# Reshaping a nanobody interface with a Thermaceae ester cyclase

The target, an ester cyclase from Thermaceae: MSEANKTIFRRFVDEVINRGDLGAVDELLAPSYHQHDPLIPGLPGGREGAKQLFALLHAGFPDLSVTLEDLVAEGERVAARSRWRGTHRGEFLGIRPTDQVIDFENLELVRIRQGQILKHWGLSRISSILQHLGSAQPT

The starting binder, a 116-residue nanobody: QLQLVESGGGLVQAGGSLRLSCTASGSASAMGWFRQGPGKEREFVAVIFFGDGEGYYVDSVKGRFTISRDNAKNTLYLQMNSLKSEDTAVYYCAAFDFGEGLKKYWGKGTRVTVSS

Predicted complex (target, then binder):
Amino acid sequence: MSEANKTIFRRFVDEVINRGDLGAVDELLAPSYHQHDPLIPGLPGGREGAKQLFALLHAGFPDLSVTLEDLVAEGERVAARSRWRGTHRGEFLGIRPTDQVIDFENLELVRIRQGQILKHWGLSRISSILQHLGSAQPT
Amino acid sequence: QLQLVESGGGLVQAGGSLRLSCTASGSASAMGWFRQGPGKEREFVAVIFFGDGEGYYVDSVKGRFTISRDNAKNTLYLQMNSLKSEDTAVYYCAAFDFGEGLKKYWGKGTRVTVSS
């Protein structure tokens, strides 16, 4: 059970986040899926919001890559420490490409039942992305 | 067709303050401010997401600018304090709707000139 649940979370990171396979959302997230800590506040909380988030992130950061640094599981719960990297080479939330690098850590917790993710919590805020996406002033 | 009308731009001396306003004709998921300085590309300044009510800023304006809204008036504000000559730009109001995907709306802009 714990190893199977870790495998589900690894598949989500690899297929949805790293490869941008939004079709995998319908396989890996339950119909009742709910995001409790949206990275972009105001996105829908369900599976459609997850698809919108990763579509926006991949459009803005085509090289988006998440590395799982730690992964632990007990019962239905999986907790992960993850490292998020990307280069701002596409438009993101109206912001034209800046070539700035995003590089931040996240701590995440999910609940999994019957091979699907039901709930997600995370600590990262949109400020980890937005605060560095301005033009530098010449010195 | 969401309409955005900015106001409050003008000429101000360095160190001064201005308050920009943007009135929206309907609801949005987030609203923000962008600016385009002379000879520069449009850049992000600040955004407020209505889902959490929090303002987010580019580092160069943090501590000097405050984004806020009056939900009853459907109006977004940018309070700009300690203005510098490099803040000279046309400031654009933007709105974002997260319905069936990202929809973006832009105002016509309001000019801010900071003199030394």
């Amino acid at each position: 059970m714990s190893e199977a649940n870790k495998t589900i979370f690894r598949r989500f990171v690899d297929e949805v986040i790293n490869r941008g396979d939004l079709g995998a959302v319908d396989e890996l997230l339950a119909p009742s899926y709910h995001q409790h800590d949206p990275l972009i506040p105001g996105l829908p909380g369900g599976r459609e919001g997850a698809k919108q988030l990763f579509a926006l992130l991949h459009a803005g950061f085509p090289d988006l890559s998440v590395t799982l640094e730690d992964l632990v599981a007990e019962g239905e719960r999986v907790a992960a420490r993850s490292r998020w990297r990307g280069t701002h080479r596409g438009e993101f939330l109206g912001i034209r490409p800046t070539d700035q690098v995003i590089d931040f850590e996240n701590l995440e917790l999910v609940r999994i039942r019957q091979g699907q993710i039901l709930k997600h919590w995370g600590l990262s805020r949109i400020s980890s992305i937005l605060q560095h996406l301005g033009s530098a002033q010449p010195t | 067709q969401l309409q955005l009308v900015e106001s409050g731009g003008g000429l101000v001396q360095a160190g001064g303050s201005l308050r920009l306003s943007c009135t929206a004709s309907g609801s949005a998921s987030a609203m923000g401010w962008f600016r385009q300085g002379p000879g520069k590309e449009r850049e992000f300044v600040a955004v407020i997401f209505f889902g959490d009510g929090e303002g987010y800023y580019v580092d160069s304006v943090k501590g000097r600018f405050t984004i806020s809204r009056d939900n009853a008036k459907n109006t977004l504000y940018l309070q700009m304090n300690s203005l510098k000559s490099e803040d000279t730009a046309v400031y654009y109001c933007a709105a974002f709707d997260f319905g069936e995907g990202l929809k973006k709306y832009w105002g016509k802009g309001t000019r801010v000139t900071v003199s030394s």

Residues are numbered sequentially along each chain, without an antibody numbering scheme. All structures and outcomes here were computed, and none was measured in an experiment.

The site on the target was largely hydrophobic. One loop contributed Ile40 through Leu43, another contributed Leu93, Gly94 and Ile95, and helices added Leu56, Ile126 and Leu130. The target's Gln52 and Glu91 offered polar partners. Each mutant was made from, and compared with, the best design up to that point, called the working design.

## G51A/F98Y/L102G

The G51A/F98Y/L102G mutant was predicted to bind more strongly than the starting nanobody. Binder Tyr98 kept the phenylalanine's contacts with target Ile40, Gly42 and Leu43, added Leu56, and exchanged a hydrogen bond to Gln52 for one to the Pro41 backbone. Binder Ala51 rested against that proline, whereas the glycine had only grazed target Gly42. Removing binder Leu102 gave up packing against target Leu56 and Leu93.

A tyrosine can cover hydrophobic side chains while bonding to exposed backbone, which may suit this loop, though no single change could be credited. This mutant became the working design.

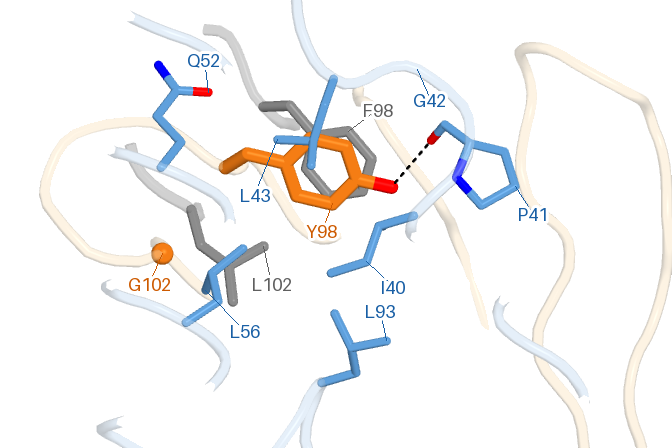
F98Y and L102G near target Pro41, Gln52, Leu56 and Leu93, with old side chains in gray, new ones in orange and target residues in blue. The close-ups each come from a single predicted structure, whose polar contacts are dashed; the text goes by what most predictions agree on, which may be fewer bonds.

## Y56W/F96D

The computed effect of Y56W/F96D on binding was strongly unfavorable. Binder Tyr56 had lain against target Ile126, Ser127 and Leu130, and binder Phe96 against target Leu93 and Gly94. The mutant could not be placed reliably, so its contacts were unknown. Tryptophan may have crowded the helix, and aspartate would have put a charge beside a leucine. Neither change was kept.

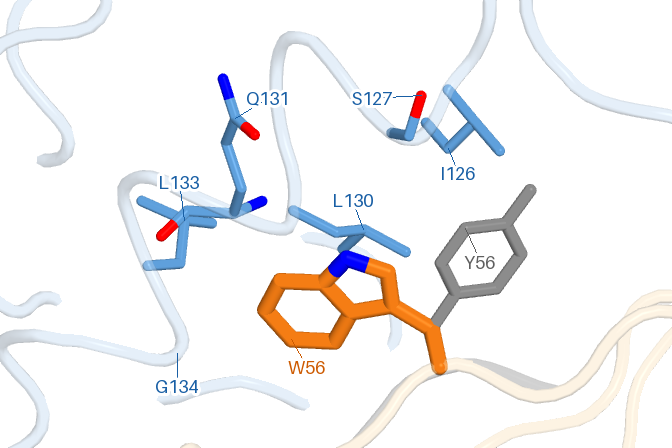
Y56W, overlaid on the earlier pose, beside target Ile126, Ser127 and Leu130.

## Y56F/Y98N

For predicted binding, Y56F/Y98N was very harmful, and the working design stayed in place. No dependable binding geometry emerged. Asparagine was probably too small and polar to replace the binder's Tyr98 ring against target Ile40, Leu43 and Leu56, although losing the hydroxyl of binder Tyr56 could also have mattered.

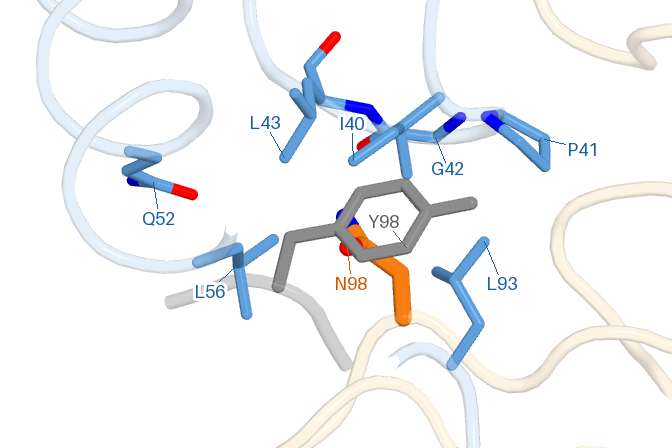
Y98N with target Ile40, Pro41, Leu43 and Leu56.

## V47W/Y56W/Y98S

For V47W/Y56W/Y98S, the modelled affinity declined sharply. Binder Val47 and Tyr56 had both been near target Leu130, where two tryptophans may have been too bulky. Serine also removed the ring that had covered target Ile40 and Leu43. With the mutant's position uncertain, these remained inferences, and the changes were dropped.

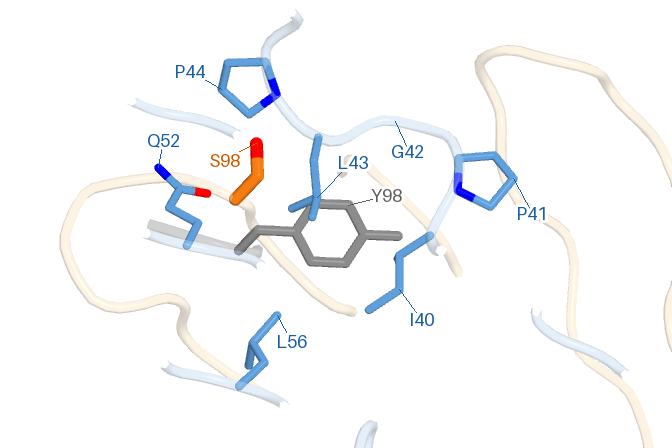
Y98S beside the target loop from Ile40 to Pro44.

## F49L/F96L/K104Q

Given F49L/F96L/K104Q, the mutant was expected to fall far short of the working design, and it was set aside. Binder Phe49 had bridged three parts of the target, touching Ile40 and Pro41, Leu93, and Ile126 and Leu130. Leucine might not span that distance. The changes also removed the binder's Phe96 ring and the charge with which its Lys104 formed a salt bridge to target Glu91. No trustworthy complex was available to show the new contacts.

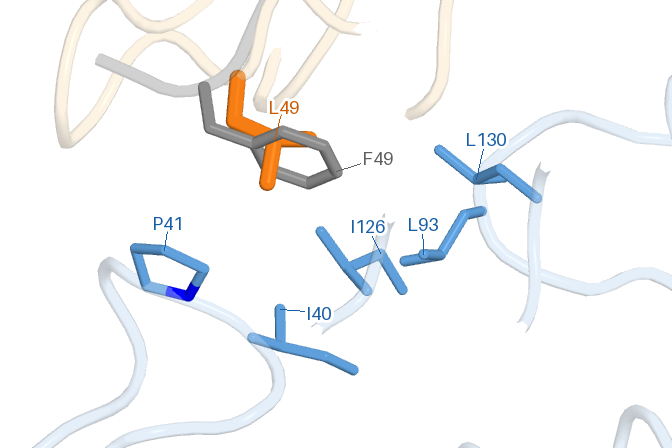
F49L among target Ile40, Pro41, Leu93, Ile126 and Leu130.

## S29D/D52G/K104T

By prediction, S29D/D52G/K104T left the nanobody binding much less tightly. Binder Gly52 lost the aspartate's contact with target Pro41, and binder Thr104 only brushed target Glu91 and Gly94, without the salt bridge. The binder's new Asp29 skimmed target Gly42, while its Phe49 lost hold of target Ile40. Weakening contacts with both loops at once may explain the drop. The mutant was discarded.

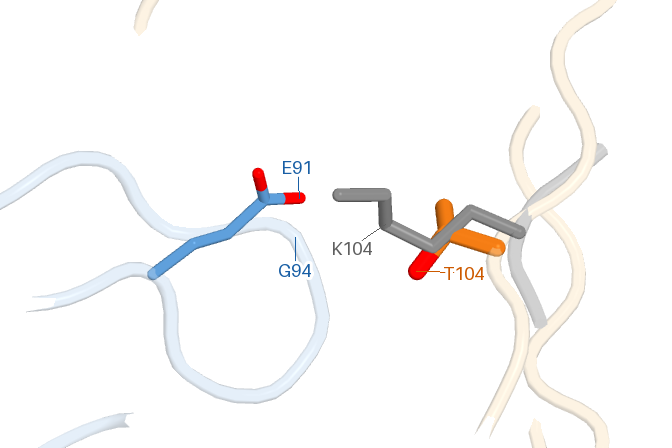
K104T next to target Glu91 and Gly94.

## F49R/G99K/G101E

The F49R/G99K/G101E mutant was predicted to bind far less strongly and was not kept. Its placement was unresolved, but arginine would have brought a charge into the hydrophobic cluster around binder Phe49. The two binder glycines had made only glancing contact with target Gln52 and Leu56, and long charged replacements may also have disturbed their loop.

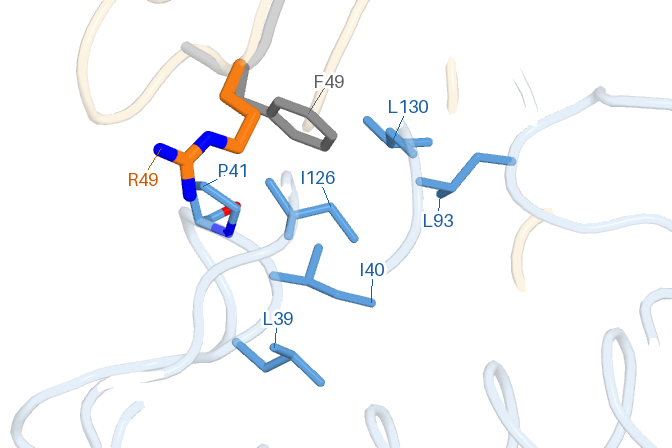
F49R, overlaid on the earlier pose, among target Ile40, Pro41, Leu93, Ile126 and Leu130.

## V47A/G102S

The computed effect of V47A/G102S was roughly null. Binder Val47 and Gly102 had scarcely reached target Leu130 and Leu56, respectively, and their replacements made no lasting contact. Other contacts came and went, including a gain between binder Phe44 and target Leu130. Small side chains seemed to be tolerated at these positions, but the working design was unchanged.

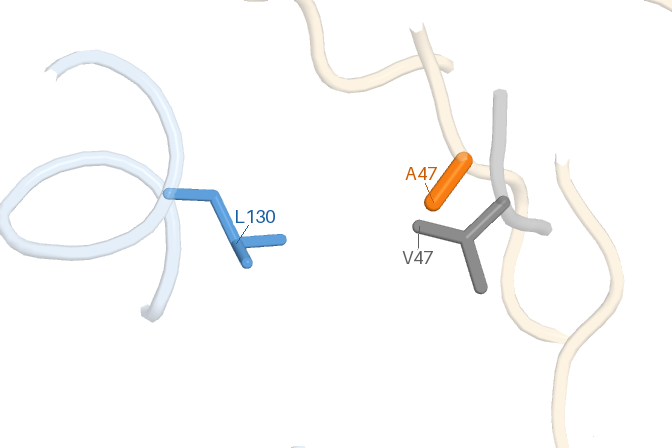
V47A near target Leu130.

## F96I/G99D/K104T

For predicted binding, F96I/G99D/K104T was beneficial. Binder Asp99 formed a hydrogen bond to target Gln52, which the glycine had hardly reached. Binder Ile96 kept a hydrophobic contact with target Leu93 but let go of Gly94. Binder Thr104 now lay against that glycine and hydrogen-bonded to target Glu91 in place of the salt bridge.

K104T had also appeared in a much poorer mutant, so its value may depend on its neighbors. All three changes entered the working design.

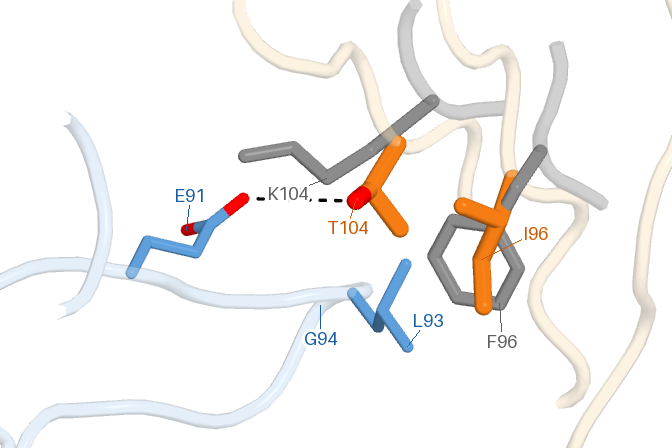
K104T and F96I with target Glu91, Leu93 and Gly94.

## F49K/Y56L/T104K

For F49K/Y56L/T104K, the modelled affinity declined steeply, and the changes were rejected. The complex was too uncertain to read contacts from. Lysine had been accommodated at binder position 104 before, so the likelier cause was the loss of two aromatic rings from target Ile126 and Leu130, with a charge replacing one.

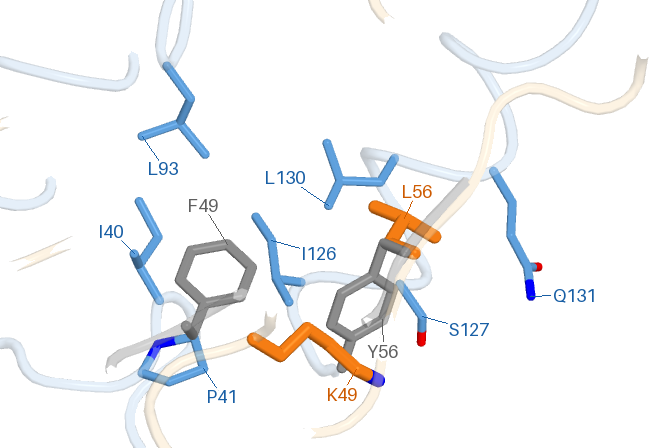
F49K and Y56L, overlaid on the earlier pose, near target Pro41, Leu93, Ile126 and Leu130.

## V47Y/F49M/G101V

Given V47Y/F49M/G101V, the mutant was expected to bind far more weakly than the working design. Binder Met49 retained target Pro41 and Ile126 but lost Ile40, Leu93 and Leu130, and binder Tyr98 lost target Leu56. In return, binder Tyr47 met target Leu93 and hydrogen-bonded to its backbone, while binder Val101 settled against target Ala55 and Leu56. These gains apparently could not replace the central packing, and the mutant was left behind.

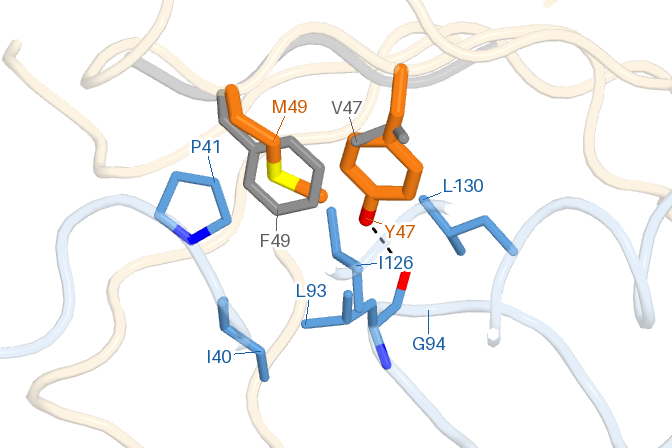
F49M and V47Y with target Ile40, Pro41, Leu93, Ile126 and Leu130.

## D52G/G55T/Y98F

As computed, D52G/G55T/Y98F left the nanobody binding much less tightly. Binder Phe98 kept the hydrophobic contacts, but its backbone bonded to target Gln52 and the bond to target Pro41 was gone. Binder Gly52 also lost that proline, and binder Thr55 found no partner. The binder's Asp99 and Thr104 lost their hydrogen bonds too, suggesting that the disturbance spread. None of the changes was retained.

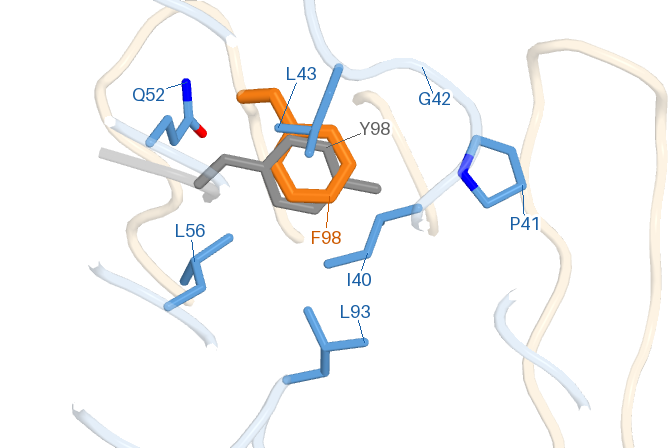
Y98F among target Ile40, Pro41, Gln52, Leu56 and Leu93.

## A51S/Y98F

The A51S/Y98F mutant was predicted to bind less strongly and was not adopted. Binder Ser51 traded packing against target Pro41 for a hydrogen bond to the Gly42 backbone. Binder Phe98 lost target Leu56 and the Pro41 bond, while the binder's Phe49 and Tyr56 both lost target Leu130. Two setbacks involving Y98F suggested that the hydroxyl was useful, although neither isolated it.

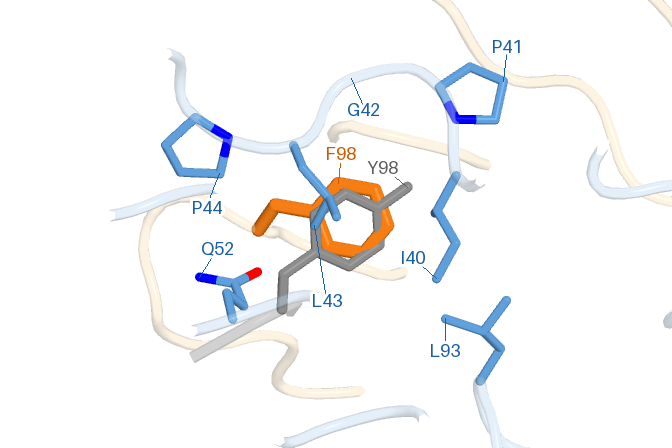
Y98F beside target Ile40 through Pro44, Gln52 and Leu93.

## A30V/F50V

The computed effect of A30V/F50V on binding was favorable. Binder Val30 just reached target Leu93, where the alanine had made no steady contact, and binder position 50 had no stable target partner before or after. The contacts did not explain the gain. Both changes joined the working design.

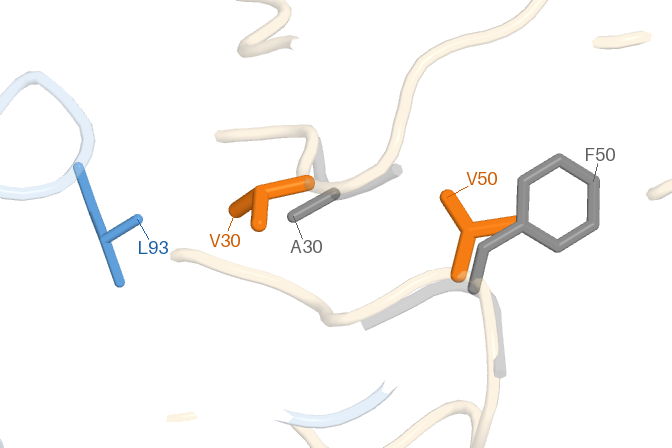
A30V and F50V with target Leu93.

## Y56S/G102P

For predicted binding, Y56S/G102P was severely harmful. Serine removed the binder ring that had covered target Ile126, Ser127 and Leu130, and proline may have strained the binder loop near target Leu56. No reliable arrangement emerged to check either idea, and the working design stood.

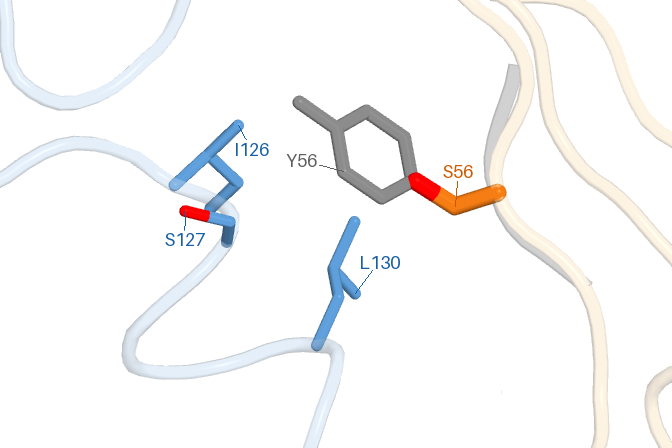
Y56S, overlaid on the earlier pose, beside target Ile126, Ser127 and Leu130.

## The resulting design

The best design overall carried A30V/F50V/G51A/F96I/F98Y/G99D/L102G/K104T. It was predicted to bind far better than the starting nanobody, with a confidently modelled interface.

Its sequence: QLQLVESGGGLVQAGGSLRLSCTASGSASVMGWFRQGPGKEREFVAVIFVADGEGYYVDSVKGRFTISRDNAKNTLYLQMNSLKSEDTAVYYCAAIDYDEGGKTYWGKGTRVTVSS

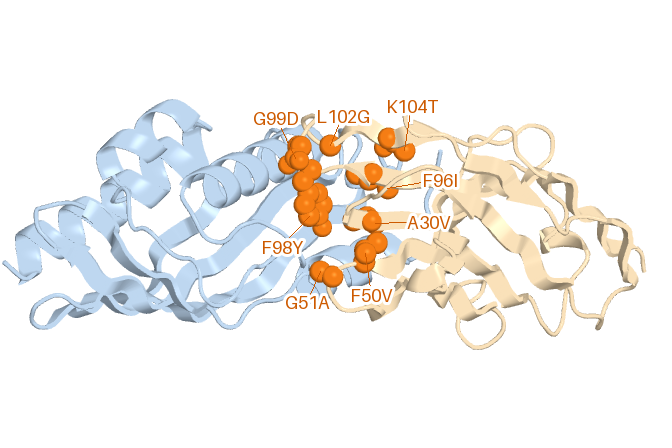
The whole final complex, with the target in pale blue, the binder in pale orange and side chains that differ from the start as orange spheres.

## What this target wants from a binder

The predictions favored aromatic rings over the hydrophobic site: binder Phe49 between target Pro41, Leu93, Ile126 and Leu130, binder Tyr56 along the target's Ile126 helix, and binder Tyr98 on the target's Ile40 loop, with a hydrogen bond to the Pro41 backbone. The binder's Phe34 and Phe44 covered target Ile95 but were never varied.

Around that core, the favored binder had Ala51 and Asp52 against target Pro41, a hydrophobic residue at 96 against target Leu93, and short polar side chains at 99 and 104 bonding to target Gln52 and Glu91. Because changes always came in groups, these preferences were inferred from combinations.

The predictions argued against giving up the rings at binder positions 49, 56 and 98, enlarging Tyr56 to tryptophan, placing charge at 49 or 96, or reducing Asp52 to glycine.